# Designing a helical minibinder against RusA

How does a small protein grip a surface whose side chains are mostly charged? This site on RusA, an endonuclease that resolves Holliday junctions, is a helix flanked by strands and loops. It is rich in arginine, lysine and glutamate, whose charged tips favor water but whose carbon stems can be buried. A binder has to reconcile those two preferences.

The target sequence: MITLVLPFPPSMNTYWRNLNGRTLLSAKGRRYKSEVIAAVYEQLKKKPKPITDNVAVKVEFYPPNNIRRDMDNYFKALFDSLTTAGVWVDDSQIKRIESDWLNDNKGMVLISICEKAA

The starting binder, 67 residues forming two helices: QHHYEEDKEELRKDFLEMFNEFYEEIVEEFKEYVSDGGDEEELEEFLEFFPYLLKLARRVLKRLEKQ

The predicted pose of the binder on its target:
Amino acid sequence: MITLVLPFPPSMNTYWRNLNGRTLLSAKGRRYKSEVIAAVYEQLKKKPKPITDNVAVKVEFYPPNNIRRDMDNYFKALFDSLTTAGVWVDDSQIKRIESDWLNDNKGMVLISICEKAA
Amino acid sequence: QHHYEEDKEELRKDFLEMFNEFYEEIVEEFKEYVSDGGDEEELEEFLEFFPYLLKLARRVLKRLEKQ
């Protein structure tokens, strides 16, 4: 089981941008992804070995302020960034998500990742 | 225990490889913006990101050394 404390992700609506019909990372997306890569190395203290089995995740969102947000907009940036950081091979490995929204001003997300045996 | 320093060196090298791959991807996106006529604001955002990314890499390397 892996547990990570990460910055609060940007909304999927601001993580990507379009240029000439192509989807690219936004400025916020680039910064977020770089912060996730940093956090993975800083917190695991060992070479990331991508999980290849199916996974179950528990995600606790701690938004930075009280503005209204739809929880489902915040998973994609988080999972895409963890994929790039080498925590798993691909987002399709995620077979179970448990999530909570905790209204305080911490501005973070706590994610726990468990392998699911075959 | 005799692998401790070797493990830390491998971790730093692996981070630098990941960092370099990410950096190269951002450079390629920057070249695409220049080639496709990306607006000035977009190009400025790319230029601001590179110093930020280098600062972040220094932070990580320092933290990996302290462990």

All structures and effects on binding here come from a model's predictions, not from experiments. Each mutant carries substitutions in the binder and is compared with the running best, initially the starting design.

## E48D and L56F

Both positions lie in helix 2. E48 grazes the target's R31, while L56 rests on its S34, E35 and A38.

The predicted effect is negative. F56 keeps the leucine's partners, D48 has no steady contact, and the binder's R59 loses its salt bridge to target E42. Either substitution could be responsible, and neither is kept.

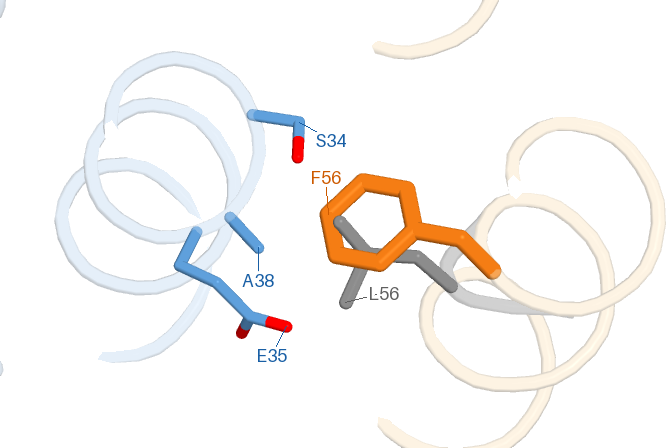
L56F beside target S34, E35 and A38, with the old side chain gray, the new one orange and target residues blue. Each close-up shows one of several predicted models, with close polar atoms joined by dashes; the text goes by what most predictions agree on, which may be fewer bonds.

## L11F, D14R and E42Q

In helix 1, L11 packs against target Y41, K45 and K46, and D14 against K47. The binder's E42, in helix 2, forms a salt bridge with target R17.

By the model, this mutant is less likely to bind. F11 leaves Y41 for the target's L44–P48 stretch, and Q42 loses the bridge. R14 hydrogen-bonds to the backbone of target P48 but sits near K49, where like charges may repel.

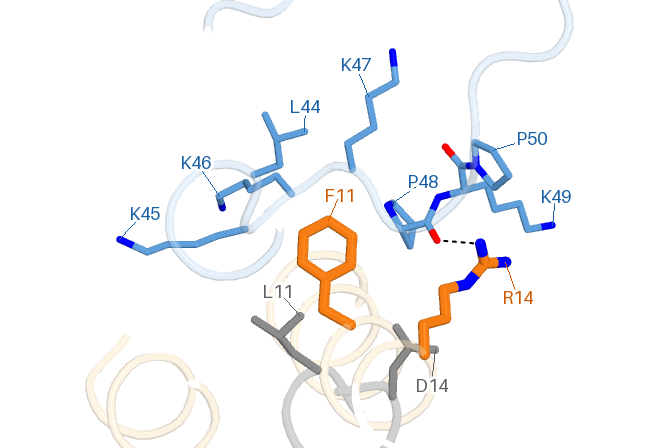
L11F and D14R with target residues L44 through P50.

## F19M, I26T and V60I

F19 in helix 1 has no steady target contact, and I26 lies against target R30. V60 in helix 2 touches target A38 and E42.

Here the predicted effect is positive, and the mutant becomes the running best. M19 reaches target I37, T26 only brushes R30, and I60 stays on A38. The binder's F15 and M18 also gain contacts around I37 and A38. Flexible methionine may help this nonpolar cluster settle, though the substitutions cannot be credited separately.

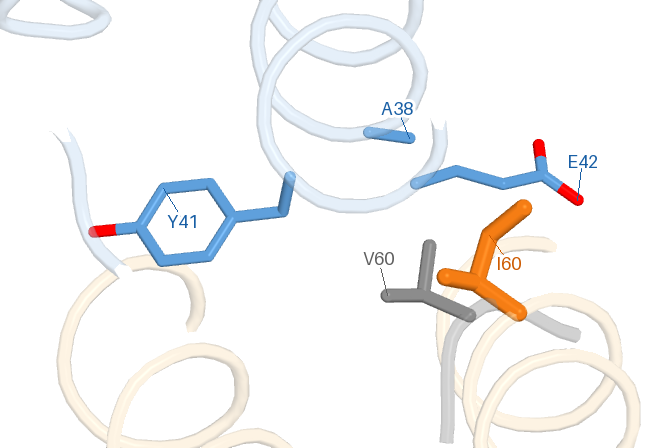
V60I near target A38, Y41 and E42.

## L11A, E45Q and E48D

L11 now rests on target K45 and K46. In helix 2, E45 pairs with target R17 and touches A27, while E48 skims R31.

The model makes this mutant much less likely to bind. A11 retains only K46, Q45 keeps A27 without the salt bridge, and D48 has no steady partner. Losing nonpolar bulk and an ion pair together is a plausible cause.

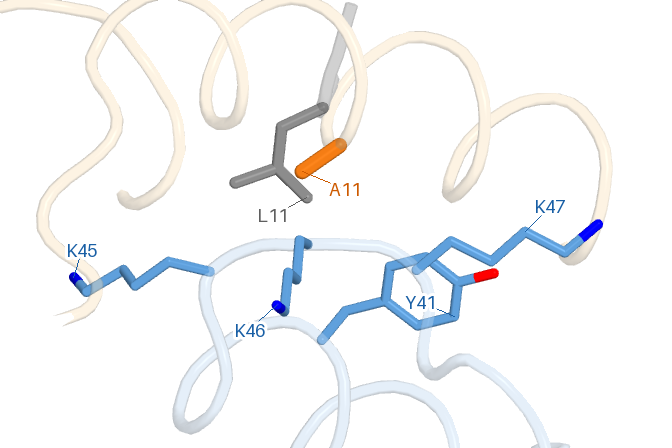
L11A beside target Y41, K45, K46 and K47.

## F49Y and Q67A

F49 in helix 2 covers target R30, R31 and S34. Q67, the binder's last residue, touches target K45.

The predicted effect is strongly negative. Y49 hydrogen-bonds to S34 and the R30 backbone, but A67 hardly reaches K45, and the binder's E42 loses a salt bridge to R30. A buried hydroxyl gives up its bonds to water, so new hydrogen bonds need not be a net gain.

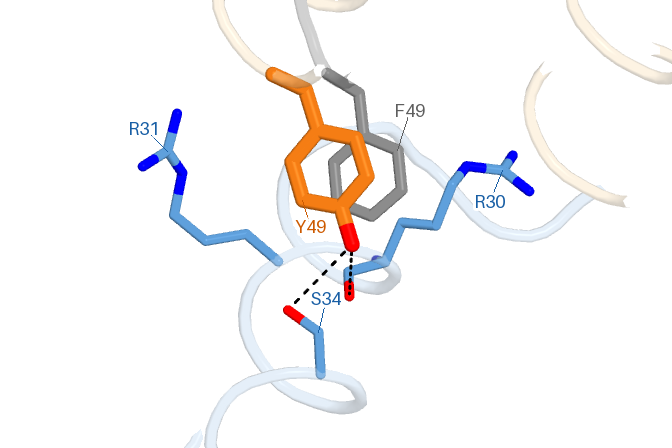
F49Y among target R30, R31 and S34.

## D36N

D36, late in helix 1, makes a salt bridge with target R22.

Predicted binding is essentially unchanged, so the running best stands. N36 gives up the bridge and makes a backbone hydrogen bond to target N20. The ion pair seems dispensable, perhaps because the binder's E32 also pairs with R22.

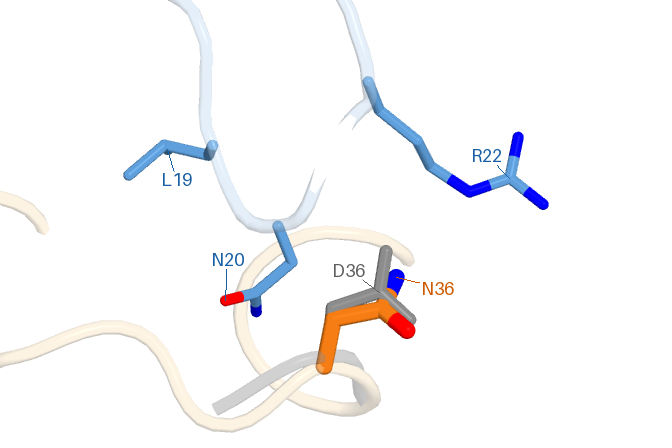
D36N near target L19, N20 and R22.

## E48Q

E48 in helix 2 makes only glancing contact with target R31.

The predicted effect is neutral. Q48 grazes R31 in the same way, suggesting that the charge here contributes little. The substitution is not kept.

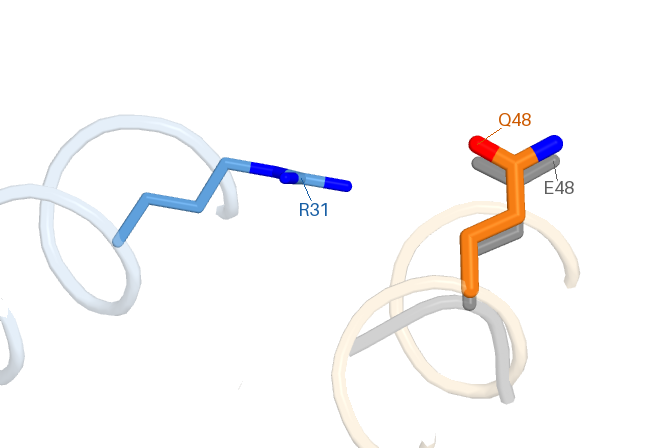
E48Q beside target R31.

## D14V, E32D and L56Y

In helix 1, D14 touches target K47 and E32 pairs with R22. L56 in helix 2 sits over target S34, E35 and A38.

This mutant is far less likely to bind, by the model, which finds no reliable arrangement for the complex. There are thus no contacts to interpret. A shortened acid, a buried hydroxyl and valine's weak helix preference are all possible liabilities.

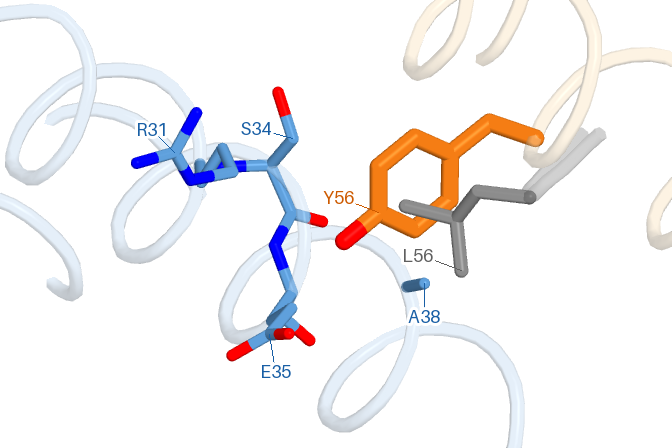
L56Y with target R31, S34, E35 and A38.

## G38L and Y52E

G38, in the loop between the binder's helices, has no steady target contact. Y52 in helix 2 packs against target R31 and E35, hydrogen-bonding to the latter.

The result is a large negative predicted effect. E52 forms a salt bridge with R31 but no longer touches E35, and L38 finds no partner. The ion pair may be poor compensation for a ring, or the turn may need glycine's flexibility.

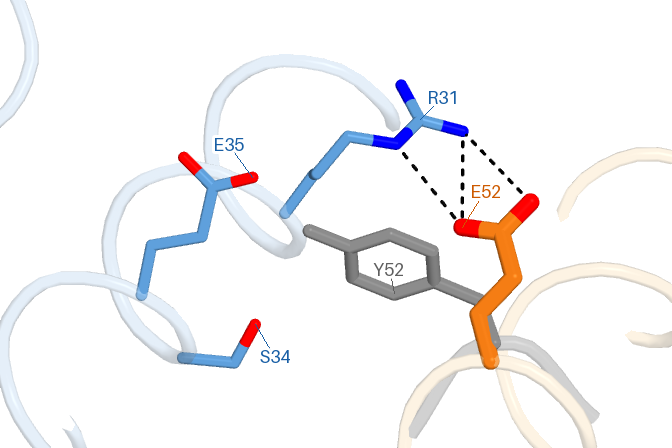
Y52E facing target R31, S34 and E35.

## F15M and L56E

F15 in helix 1 contacts target A38 and Y41. From helix 2, L56 also meets A38, along with S34 and E35.

By the model, binding becomes much less likely, and the binder cannot be placed with confidence. Glutamate would put a charge over the nonpolar A38 and beside the acidic E35, while methionine removes a ring from Y41. Either could disrupt the interface.

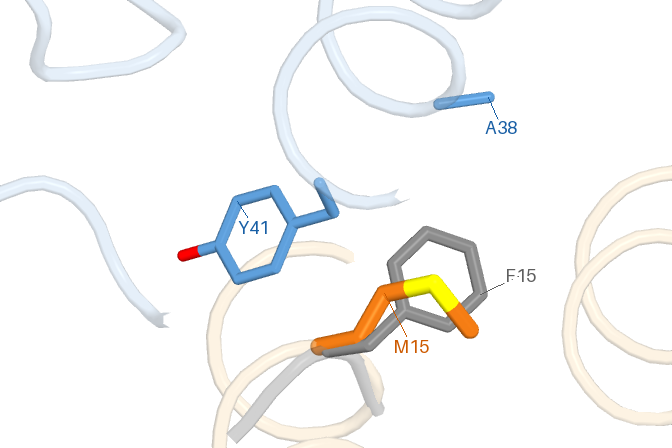
F15M near target A38 and Y41.

## Y52W

Y52 in helix 2 still lies on target R31 and E35, with its hydrogen bond to E35.

The model rates this mutant more likely to bind, and it becomes the running best. W52 loses the hydrogen bond but spans R31, S34 and E35. As the only substitution, it earns the credit: broad aromatic coverage apparently matters more here than that bond.

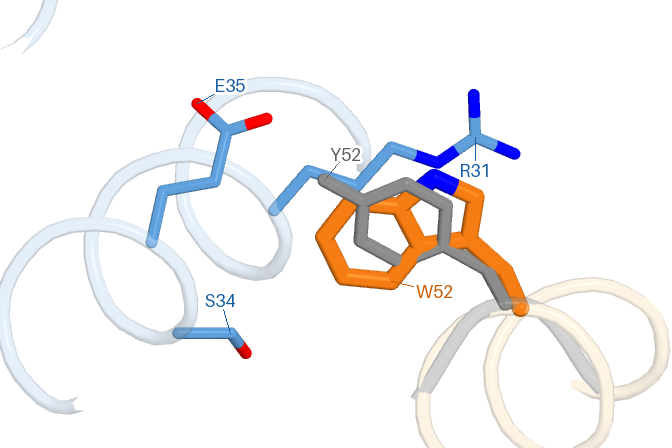
Y52W against target R31, S34 and E35.

## E29N and E45Y

E29 in helix 1 touches target L24. E45 in helix 2 pairs with target R17 and rests on A27.

Together they have a strongly negative predicted effect. N29 shifts to target R30, and Y45 keeps only A27. As with E45Q, the bridge to R17 disappears, which suggests that this acid matters, although neither mutant isolates it.

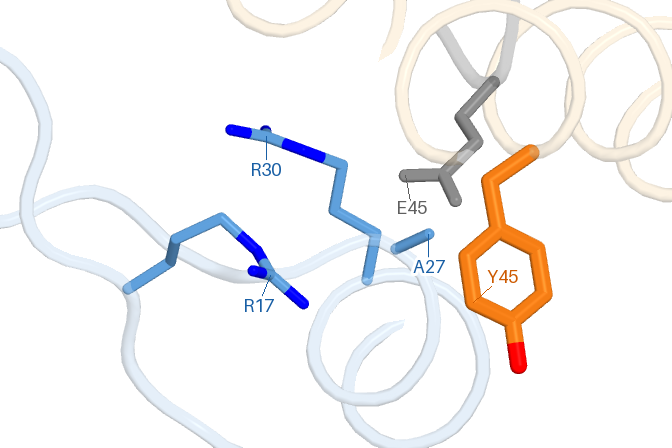
E45Y with target R17, A27 and R30.

## D14Q, E29D and Q67M

In helix 1, D14 contacts target K47 and E29 contacts L24. The terminal Q67 makes a backbone hydrogen bond with target K45.

The mutant is less likely to bind, according to the model. Q14 and D29 keep their partners, while M67 loses the hydrogen bond and scarcely touches K45. Some packing around target R30, S34 and E35 also shifts, but the contacts identify no clear cause.

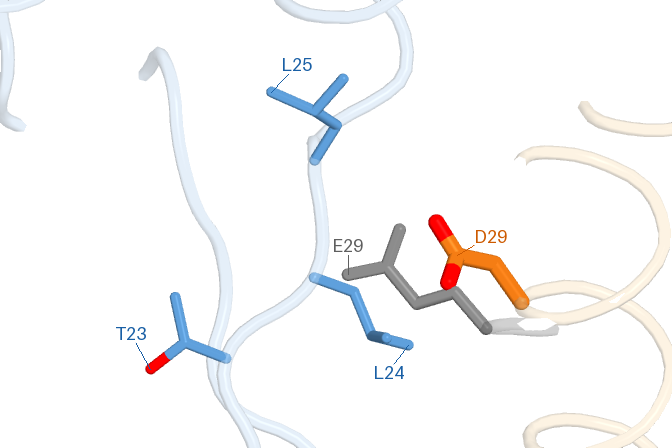
E29D beside target T23, L24 and L25.

## L11F and F49L

L11 in helix 1 lies against target K45 and K46, and F49 in helix 2 against R30 and R31.

The predicted effect is negative and large. F11 adds contact with target Y41, but L49 loses R31, and the binder's M19 leaves S34 and I37. New polar contacts to R30 evidently do not compensate. Leucine may cover the arginine stems poorly, or F11 may displace helix 1.

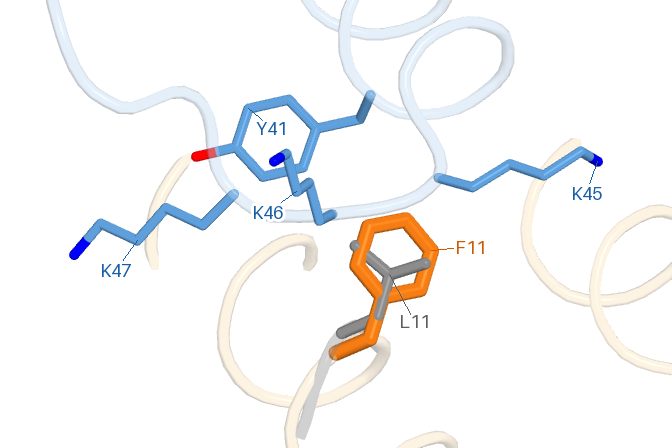
L11F next to target Y41, K45, K46 and K47.

## L53H and L56F

In helix 2, L53 only just reaches target S34, while L56 covers S34, E35 and A38.

This pair has a positive predicted effect and becomes the running best. H53 hydrogen-bonds to S34, and F56 keeps the leucine's partners. Histidine may suit the serine by offering its hydroxyl a partner. L56F fared worse alongside E48D in the starting design, so either its value depends on context or its companions decide the outcomes.

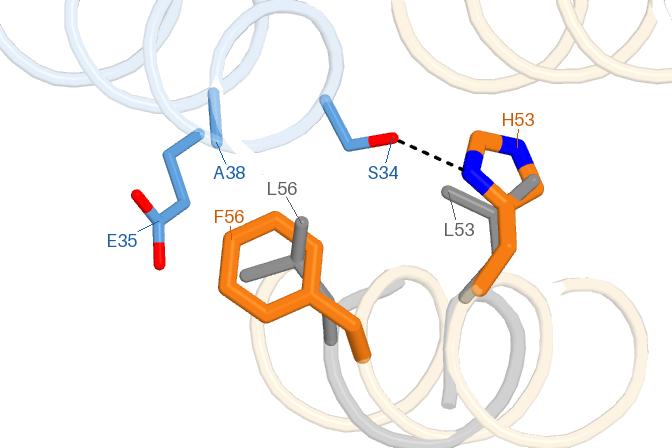
L53H and L56F over target S34, E35 and A38.

## Y33V and E42V

Y33 in helix 1 touches target L19. The binder's E42 in helix 2 packs against target R17 and forms salt bridges with R17 and R30.

Binding is more likely, by the model, and both valines enter the running best. V33 contacts target L19 and L24, V42 contacts R17 and L19, and the binder's D39 also meets L19. Nonpolar packing on these strands may outweigh the lost bridges. The earlier E42Q removed the charge without supplying such a surface.

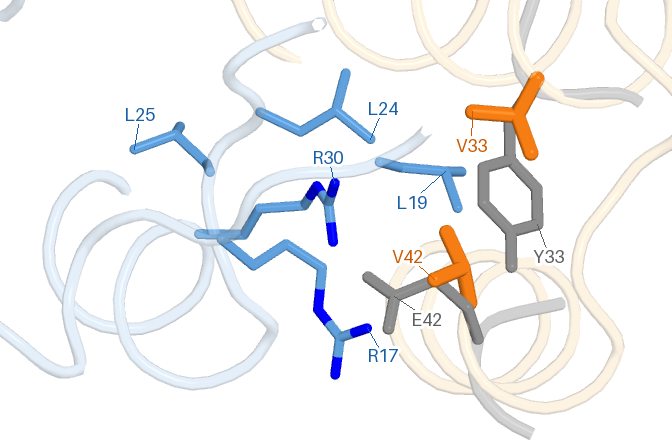
Y33V and E42V with target R17, L19, L24, L25 and R30.

## Y4K and E21K

Y4 and E21 both lie in helix 1, without steady target contacts.

The model sees no appreciable change in binding, and the running best stays. Neither lysine engages the target, which probably explains why extra positive charge is tolerated near so basic a site.

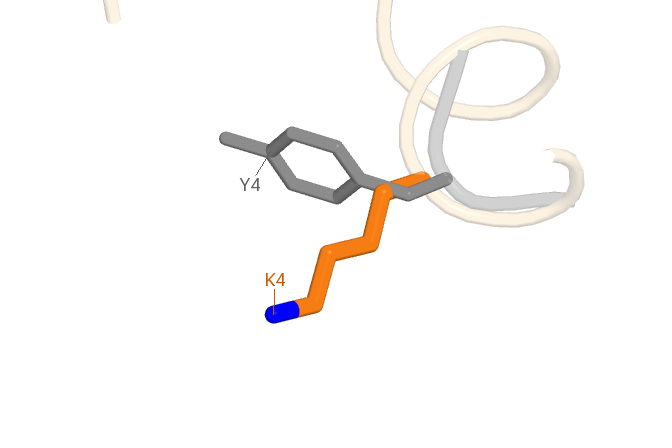
Y4K, with no target residue close enough to be drawn.

## M18A and V33L

In helix 1, M18 packs against target I37, Y41 and T84, and V33 against L19 and L24.

The predicted effect is about nil, and neither substitution is kept. A18 retains only Y41, L33 merely brushes L19 and R22, and the binder's E32 loses its bridge to R22. The contacts do not explain why these losses cost so little.

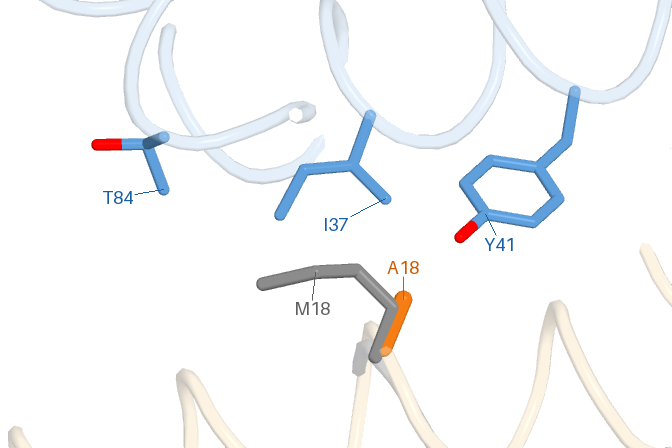
M18A near target I37, Y41 and T84.

## What this target wants

The best design overall carries F19M, I26T, Y33V, E42V, Y52W, L53H, L56F and V60I. By the model, it is far more likely to bind than the start, and its interface is predicted with confidence.

Its sequence: QHHYEEDKEELRKDFLEMMNEFYEETVEEFKEVVSDGGDEEVLEEFLEFFPWHLKFARRILKRLEKQ

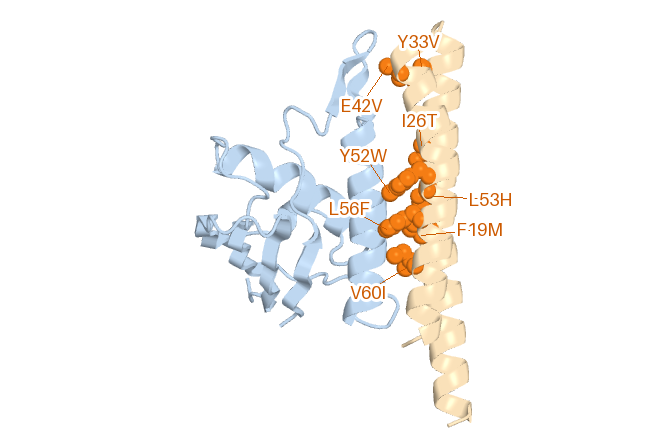
The final complex, with the target pale blue, the binder pale orange and side chains that differ from the start as orange spheres.

The predictions favor nonpolar and aromatic coverage of the target helix. The binder's F15, M19, F22, F56 and I60 surround target I37 and A38, while F46, F49 and W52 cover R30 and R31. Tryptophan at 52 has the clearest support, since the other gains come in groups. The best design also places leucine at 11 against target Y41, K45 and K46, and valines at 33 and 42 against the strands.

Polar groups appear useful selectively: histidine at 53 for target S34, and glutamate at 45 for target R17. The binder's charges at 36 and 48 seem optional, as does methionine's bulk at 18.

The predictions discourage glutamate at 52 or 56, tyrosine at 56, and replacing the binder's L11, D14, E29, E45 or F49, though each warning rests on combined substitutions. Above all, they advise against giving up close packing merely to gain a salt bridge or hydrogen bond.